User: What chemical problem does this site on a glutaredoxin family protein from the Bacteroidota/Chlorobiota group pose for an antibody Fv?

Model: It is built largely from loops and helices, with aromatic side chains lying among acidic and basic ones. A binder must cover hydrophobic surface while finding partners for charges of both signs. All structures and binding effects discussed here are computed, not measured.

User: The target sequence is: MFARFFRRRAKPAITMIFLSKEDCHLCDVALEAVEQARRKYPFNLEIIKIQQGDEWWERYWDKIPVGLIDGAMIFKYRIEAEELVRKVKSRSQNLTS
The starting Fv is: VH: QVQLVQSGAEVKKPGSSVKVSCKASGGDADVNGISWVRQAPGQGLEWMGWISAIKGKTNYAQKFQGRVIITADESSNTAYMELNSLKSEDTAVYYCAKLSNEEVLVGGGPGYKQSLIWGQGTMVTVSS VL: DIVLTQTPLSLPVSLGDQASISCRSSQSLVAKNGNNYLHWYLQKPGQSPKLLIYKASNRDSGVPDRFSGSGSGTDFTLKISRVEAEDLGVYFCSQDYNISAITFGAGTKLELK

Predicted starting complex, target first:
Amino acid sequence: MFARFFRRRAKPAITMIFLSKEDCHLCDVALEAVEQARRKYPFNLEIIKIQQGDEWWERYWDKIPVGLIDGAMIFKYRIEAEELVRKVKSRSQNLTS
Amino acid sequence: QVQLVQSGAEVKKPGSSVKVSCKASGGDADVNGISWVRQAPGQGLEWMGWISAIKGKTNYAQKFQGRVIITADESSNTAYMELNSLKSEDTAVYYCAKLSNEEVLVGGGPGYKQSLIWGQGTMVTVSS
Amino acid sequence: DIVLTQTPLSLPVSLGDQASISCRSSQSLVAKNGNNYLHWYLQKPGQSPKLLIYKASNRDSGVPDRFSGSGSGTDFTLKISRVEAEDLGVYFCSQDYNISAITFGAGTKLELK
Repeated sequence: MFARFFRRRAKPAITMIFLSKEDCHLCDVALEAVEQARRKYPFNLEIIKIQQGDEWWERYWDKIPVGLIDGAMIFKYRIEAEELVRKVKSRSQNLTS
Repeated sequence: QVQLVQSGAEVKKPGSSVKVSCKASGGDADVNGISWVRQAPGQGLEWMGWISAIKGKTNYAQKFQGRVIITADESSNTAYMELNSLKSEDTAVYYCAKLSNEEVLVGGGPGYKQSLIWGQGTMVTVSS
Repeated sequence: DIVLTQTPLSLPVSLGDQASISCRSSQSLVAKNGNNYLHWYLQKPGQSPKLLIYKASNRDSGVPDRFSGSGSGTDFTLKISRVEAEDLGVYFCSQDYNISAITFGAGTKLELK
């Protein structure tokens, strides 16, 4: 029982920031692919709707939807679930010491 | 840095059409948000329209609605502007332009410069 | 479309003069963060326009201190404190508050008397 708790704490959790906006069909399609990827290989998801004039908008307005992990752009515009699983697995290996 | 390279000058007869190309290259170049702007000799800049091939959207100035067709090929990073039923007053330099946002250092933190990246221009002459 | 009205359309000067160019927008160009999406360009004969001032008041890299931009919302001004020969050309304002319909002022020709 106690060994199980320590093993869970040894691997850092991956969180994706998904940058989105209102009335965005590409965002809806990409988000569905992200959720499919999460069902196959779990990672945390934080969805942010950006607005004109904020810092997220200033950097990413022309790239929405965007998936970021640790500030690195994993995809822009479109993503397929299987491709995303591969990318998240690769980054999970890089986070493991 | 993003660069826009346009096709060469053209001489056309009234009633014909012209199609100008604009290839985006370098940096994080794509054809998401290419504007077309023309300038008649001795005149100001006139916005004609805009395209995002990524989003499958176009927007045309009312003056050019029905005469201009703006397209793009995402795979080649190239946008196109076709102007039909040419008249002598269509004689102008035609520019493609892309809105760019670049990170710059402002007061010890990141800021963002926002500006147009311009192609070199394409002279289109319409004469009998 | 957002209409930009530039005045004057022609501005004859002597070298060393101060020059002032106005741009008025048909609607506000300020976003919630306080940024104004109005920019100033200089175009010389046979060349593409070159950025001078972005977001109303920020000089682009390499632009001399004699250029300054001011204003907010609908009324904007470009000033040149001491005109030099290299400053001659056509100045225009541009807005990208609407990124899918970027519009321009008619231009102000800065020329020698």

With each chain numbered sequentially, round one tries VL Y37F in CDR-L1. What happens?

Model: Predicted affinity holds steady. The tyrosine hydrogen-bonds to target E58, whereas phenylalanine, lacking the hydroxyl, only grazes target Q52 and E58. That bond seems dispensable here. The starting design remains the reference, the best so far, on which each round builds.

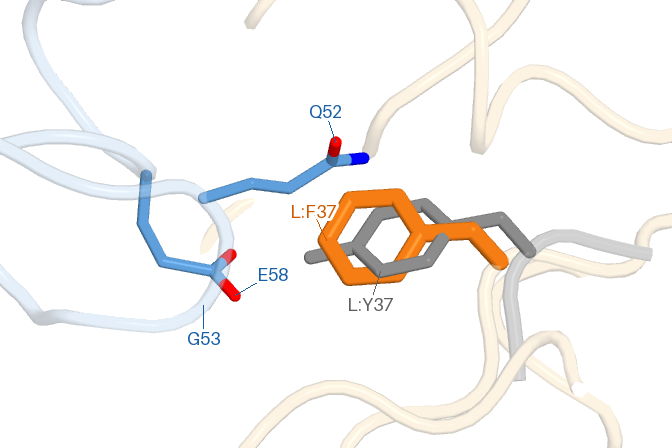
VL Y37F near target Q52, G53 and E58, with the old side chain gray, the new one orange and target residues blue. The close-ups each come from a single predicted structure, whose polar contacts are dashed; a bond that most other predictions lack is treated as absent in the text.

User: And VL Y37K?

Model: This is also predicted to be tolerated, leaving the reference unchanged. Lysine could pair with target E58 but hardly reaches it, so no salt bridge replaces the hydrogen bond. Elsewhere, VH D28 gains a backbone hydrogen bond to target K76.

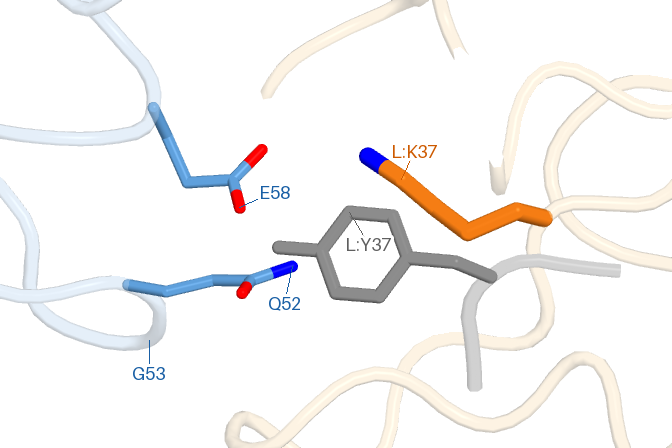
VL Y37K beside target Q52, G53 and E58.

User: What about VH S100T in CDR-H3?

Model: It is superior by the score and joins the reference. Serine has no stable target contact, and threonine just brushes target W61. Its branched side chain may steady the loop, but the contacts alone do not explain the gain.

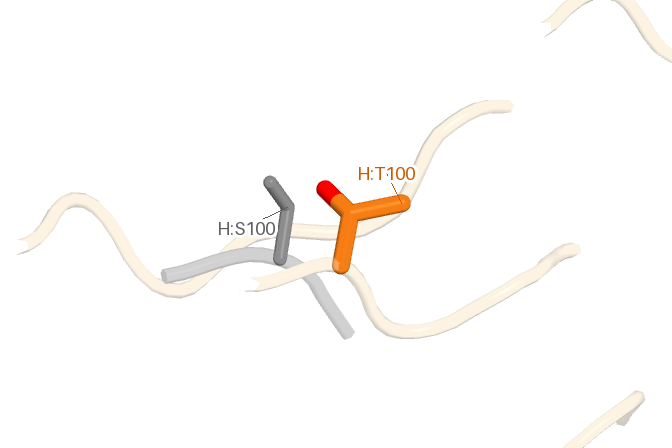
VH S100T, with no target residue close enough to draw.

User: How do VL N33D and VL Y37F fare together in CDR-L1?

Model: Predicted affinity falls sharply, and the pair is dropped. In the reference both residues hydrogen-bond to target E58, with VL N33 against target G53 and VL Y37 against target Q52 and W57. The variant cannot be placed reliably. Aspartate may repel target E58, or losing both donors may be too much; this round cannot separate the two.

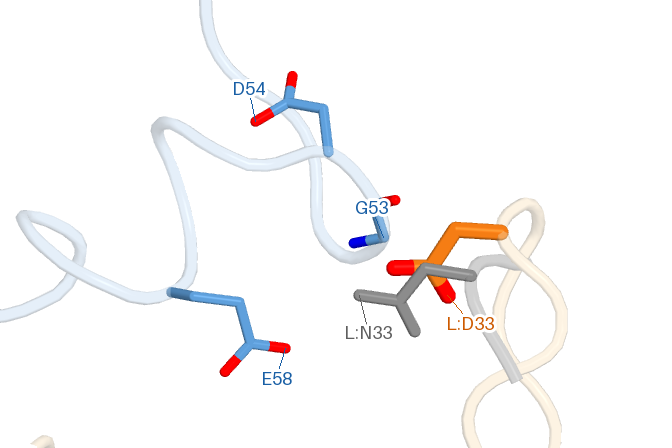
VL N33D near target G53, D54 and E58.

User: What does VL D96T do in CDR-L3?

Model: The predicted effect is positive, so it is carried forward. Aspartate makes no lasting contact, threonine skims target Q52, and VH Q114 loses a hydrogen bond to target W61. Those changes hardly account for a gain, though removing a negative charge may suit this acidic part of the target.

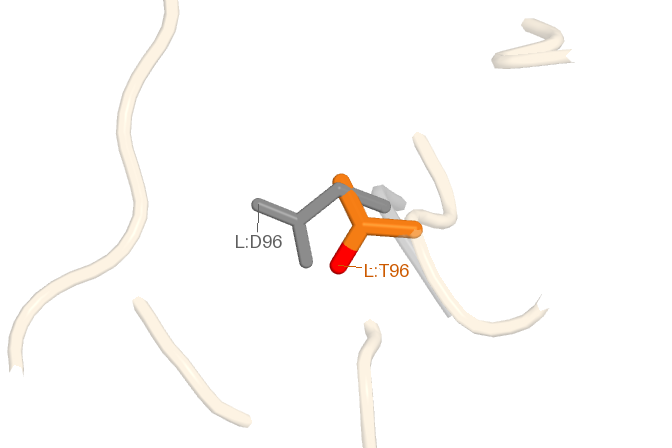
VL D96T, with no target residue within drawing range.

User: And VH K55Y in CDR-H2?

Model: Predicted affinity barely moves, so the reference stands. Lysine sits near the like charge of target K21. Tyrosine instead packs against target K21, L26 and I64 and hydrogen-bonds to the I64 backbone. However, VL Y37 and VL Y97 lose their packing with target Q52, perhaps offsetting the benefit.

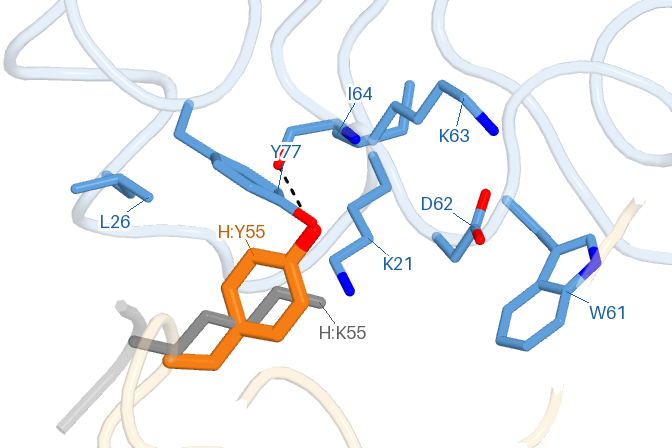
VH K55Y among target K21, L26, W61, D62, K63, I64 and Y77.

User: What comes of VH D30N in CDR-H1 with VL Y97D in CDR-L3?

Model: The pair is predicted to be very damaging and is discarded. VH D30 forms a salt bridge with target K76 and a hydrogen bond with target Y77, while VL Y97 rests on target Q52. The variant has no trustworthy pose. Losing a charge pair, or swapping a ring for an acid, could be responsible.

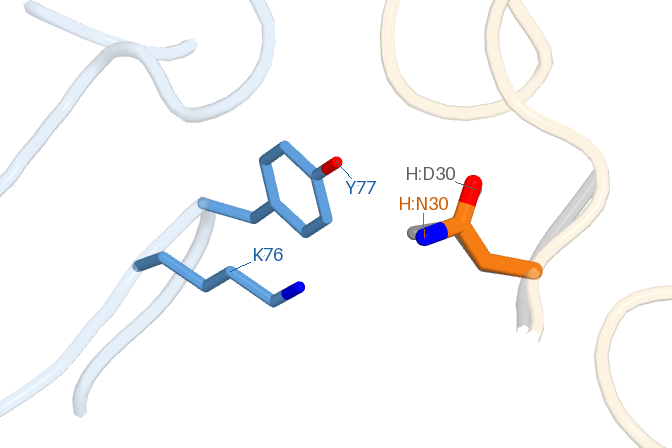
VH D30N near target K76 and Y77, with the variant laid onto the earlier design's pose.

User: What about VH Y112T in CDR-H3?

Model: It is expected to hurt badly, and tyrosine stays. The ring lies against target E58 and R59; with threonine, the binding arrangement becomes uncertain. A short side chain probably cannot cover this stretch of helix.

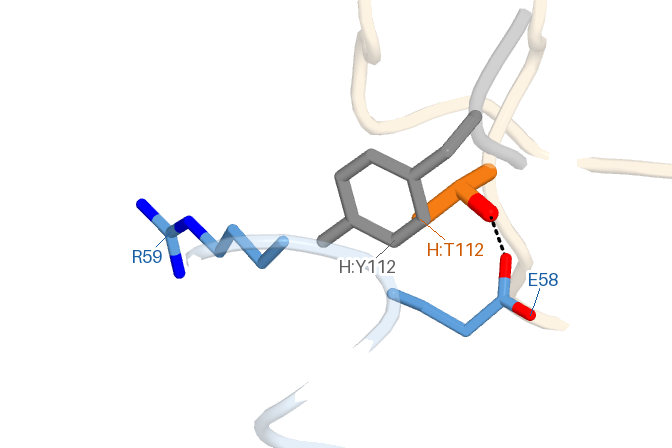
VH Y112T beside target E58 and R59.

User: And VL Y37M?

Model: It is far inferior by the score and is not kept. Methionine gives up the packing with target Q52 and W57 and the bond to target E58. VH N101 also loses its bond to the target R59 backbone, and VL Y97 its packing with target Q52, though VH D28 gains a backbone bond to target K76. Lysine's earlier tolerance rules out a simple need for a ring; the position may matter more in this newer reference.

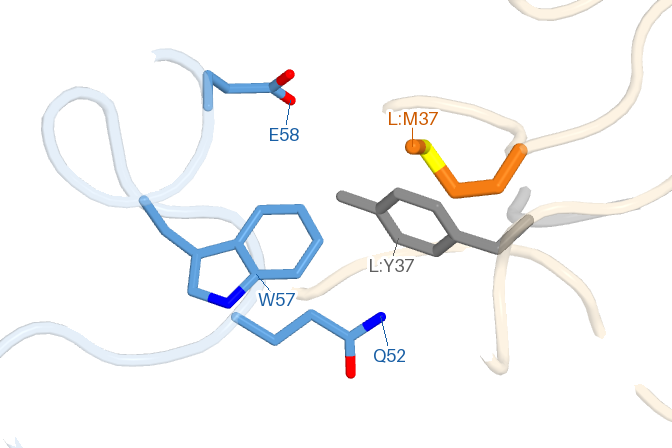
VL Y37M near target Q52, W57 and E58.

User: How about VH D30G with VH A53L, in CDR-H1 and CDR-H2?

Model: The predicted effect is neutral, and neither is adopted. Glycine abandons target K76 and Y77, and VH N32 also lets go of target Y77. Leucine grazes target L26, where alanine has no steady contact. Possibly compensating, VH I54 gains backbone bonds to target H25 and L26, and VH K57 a salt bridge with target D23.

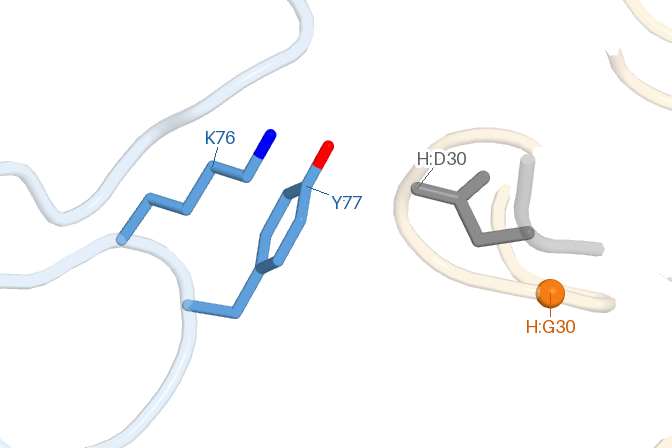
VH D30G near target K76 and Y77.

User: What does VL K32R do in CDR-L1?

Model: It is level by the score, so lysine remains. Arginine keeps the hydrogen bond to target Q51, adds packing with target Q51 and G53, and forms a salt bridge with target D54. VL Y37 loses packing with target Q52, and exposed salt bridges often add little because water competes for both charges.

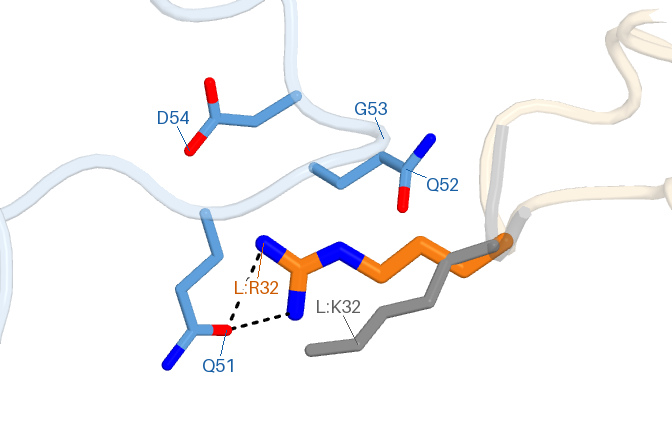
VL K32R beside target Q51, Q52, G53 and D54.

User: And VH G33N in CDR-H1?

Model: Predicted affinity rises, giving a new reference. Glycine has no steady contact, asparagine lightly touches target W61 and D62, and VL K32 gains packing with target G53. Replacing glycine may restrain the loop, since the direct contacts are slim.

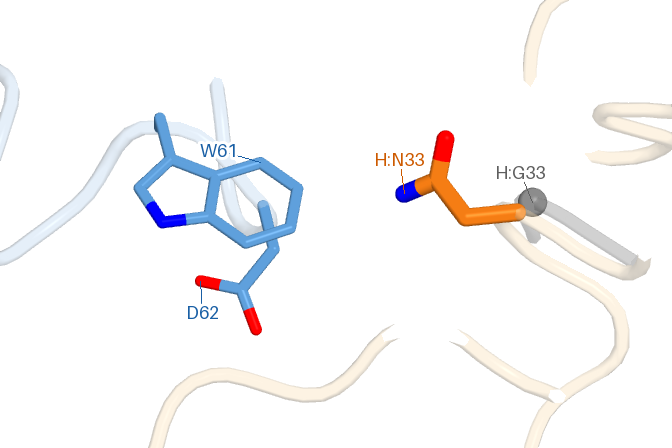
VH G33N near target W61 and D62.

User: What about VH Q114L in CDR-H3?

Model: The predicted effect is strongly negative, so it is set aside. Glutamine packs against target W61, but leucine shifts to target W57 and E58. VH N101 loses hydrogen bonds to target W61 and the E58 backbone, gaining one to target D62. VH N33 gains packing with target W61, and VH D30 loses it with target Y77. Leucine seems to disturb a polar network.

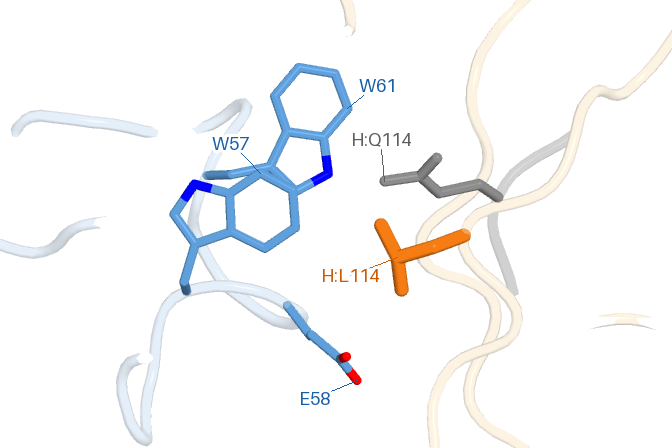
VH Q114L among target W57, E58 and W61.

User: And VL Y97L?

Model: It is predicted to be tolerated, without displacing the reference. The hydrogen bond to target Q52 uses the binder's backbone and survives, suggesting the ring is optional. VL K32 does lose its packing with target G53.

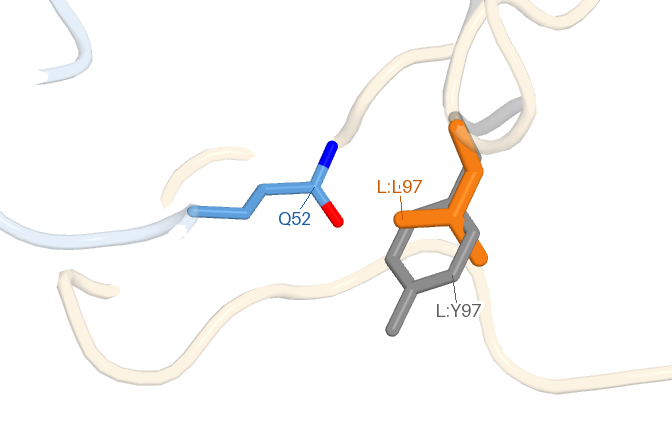
VL Y97L next to target Q52.

User: What happens with VH I54M and VH K55Y together in CDR-H2?

Model: The pair is predicted to be advantageous, and both are kept. Methionine retains isoleucine's packing with target Y77 but loses the backbone bond to target R78. Tyrosine removes the like charge near target K21, covers target K21, C24, L26 and I64, and bonds to the I64 backbone. VH K57 gains a salt bridge with target D23, and VH N101 packing with target D62. These apparently outweigh VH D30 losing its target K76 bridge and Y77 packing, and VH N32 its bond to the target D62 backbone. VH K55Y alone is neutral on an earlier reference, so neither mutation gets sole credit.

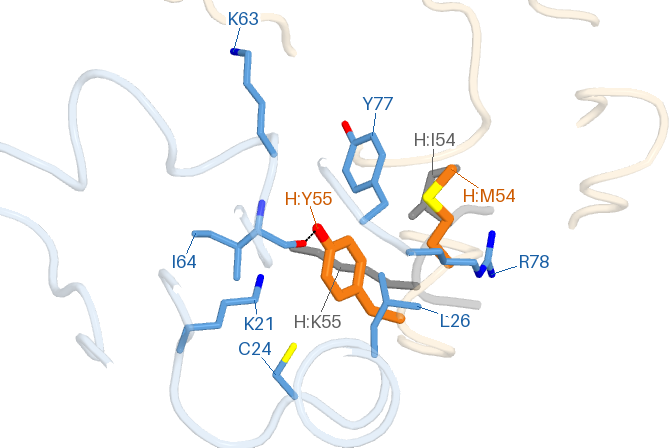
VH K55Y and VH I54M near target K21, C24, L26, K63, I64, Y77 and R78.

User: And VH D28E in CDR-H1 with VH Y55H?

Model: Predicted affinity is essentially unchanged, and so is the reference. The longer glutamate loses the salt bridge with target K76. Histidine keeps the bond to the target I64 backbone but packs only against target L26. VH N32 regains bonds to target Y77 and the D62 backbone, possibly balancing the losses.

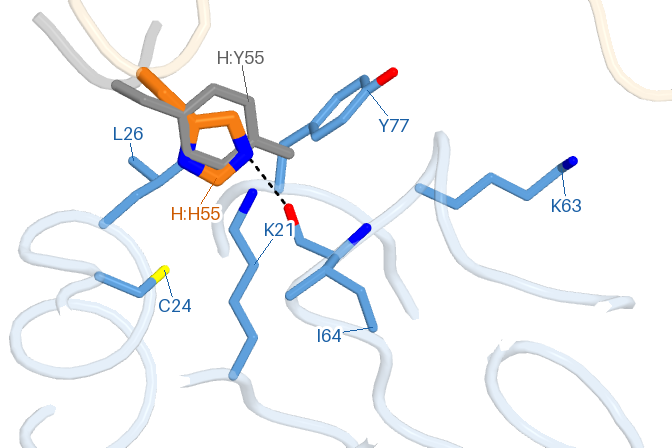
VH Y55H near target K21, C24, L26, K63, I64 and Y77.

User: Which design is best overall?

Model: The one carrying VH G33N, I54M, K55Y and S100T with VL D96T. It is far superior to the start by the score, with a confidently predicted interface.

Its sequence is: VH: QVQLVQSGAEVKKPGSSVKVSCKASGGDADVNNISWVRQAPGQGLEWMGWISAMYGKTNYAQKFQGRVIITADESSNTAYMELNSLKSEDTAVYYCAKLTNEEVLVGGGPGYKQSLIWGQGTMVTVSS VL: DIVLTQTPLSLPVSLGDQASISCRSSQSLVAKNGNNYLHWYLQKPGQSPKLLIYKASNRDSGVPDRFSGSGSGTDFTLKISRVEAEDLGVYFCSQTYNISAITFGAGTKLELK

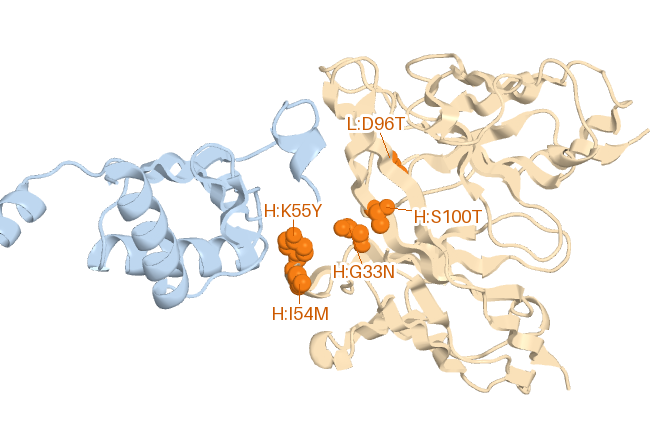
The final complex, target pale blue and binder pale orange, with side chains that differ from the start as orange spheres.

User: What does this target want from a binder?

Model: The predictions favor an interface centered on target E58, R59 and W61. VH Y112 supplies a broad ring, VH N101 and Q114 supply amides, and VH L99 and VL I99 add hydrophobic packing against target W61. Target E58 takes hydrogen bonds from VL N33, N35 and Y37 and a positive charge from VL K55.

Alongside, the favored design sets VH M54 against target Y77 and an aromatic VH Y55 over target L26 and I64. VH D28, K57 and E74 complement target K76, D23 and R78, though the K76 bridges appear negotiable. Small neutral polar residues are favored at VH 33, VH 100 and VL 96, despite scant contact.

The predictions argue against threonine at VH 112, leucine at VH 114 and methionine at VL 37. They also caution against aspartate at VL 33 or VL 97, although each is seen only alongside another mutation.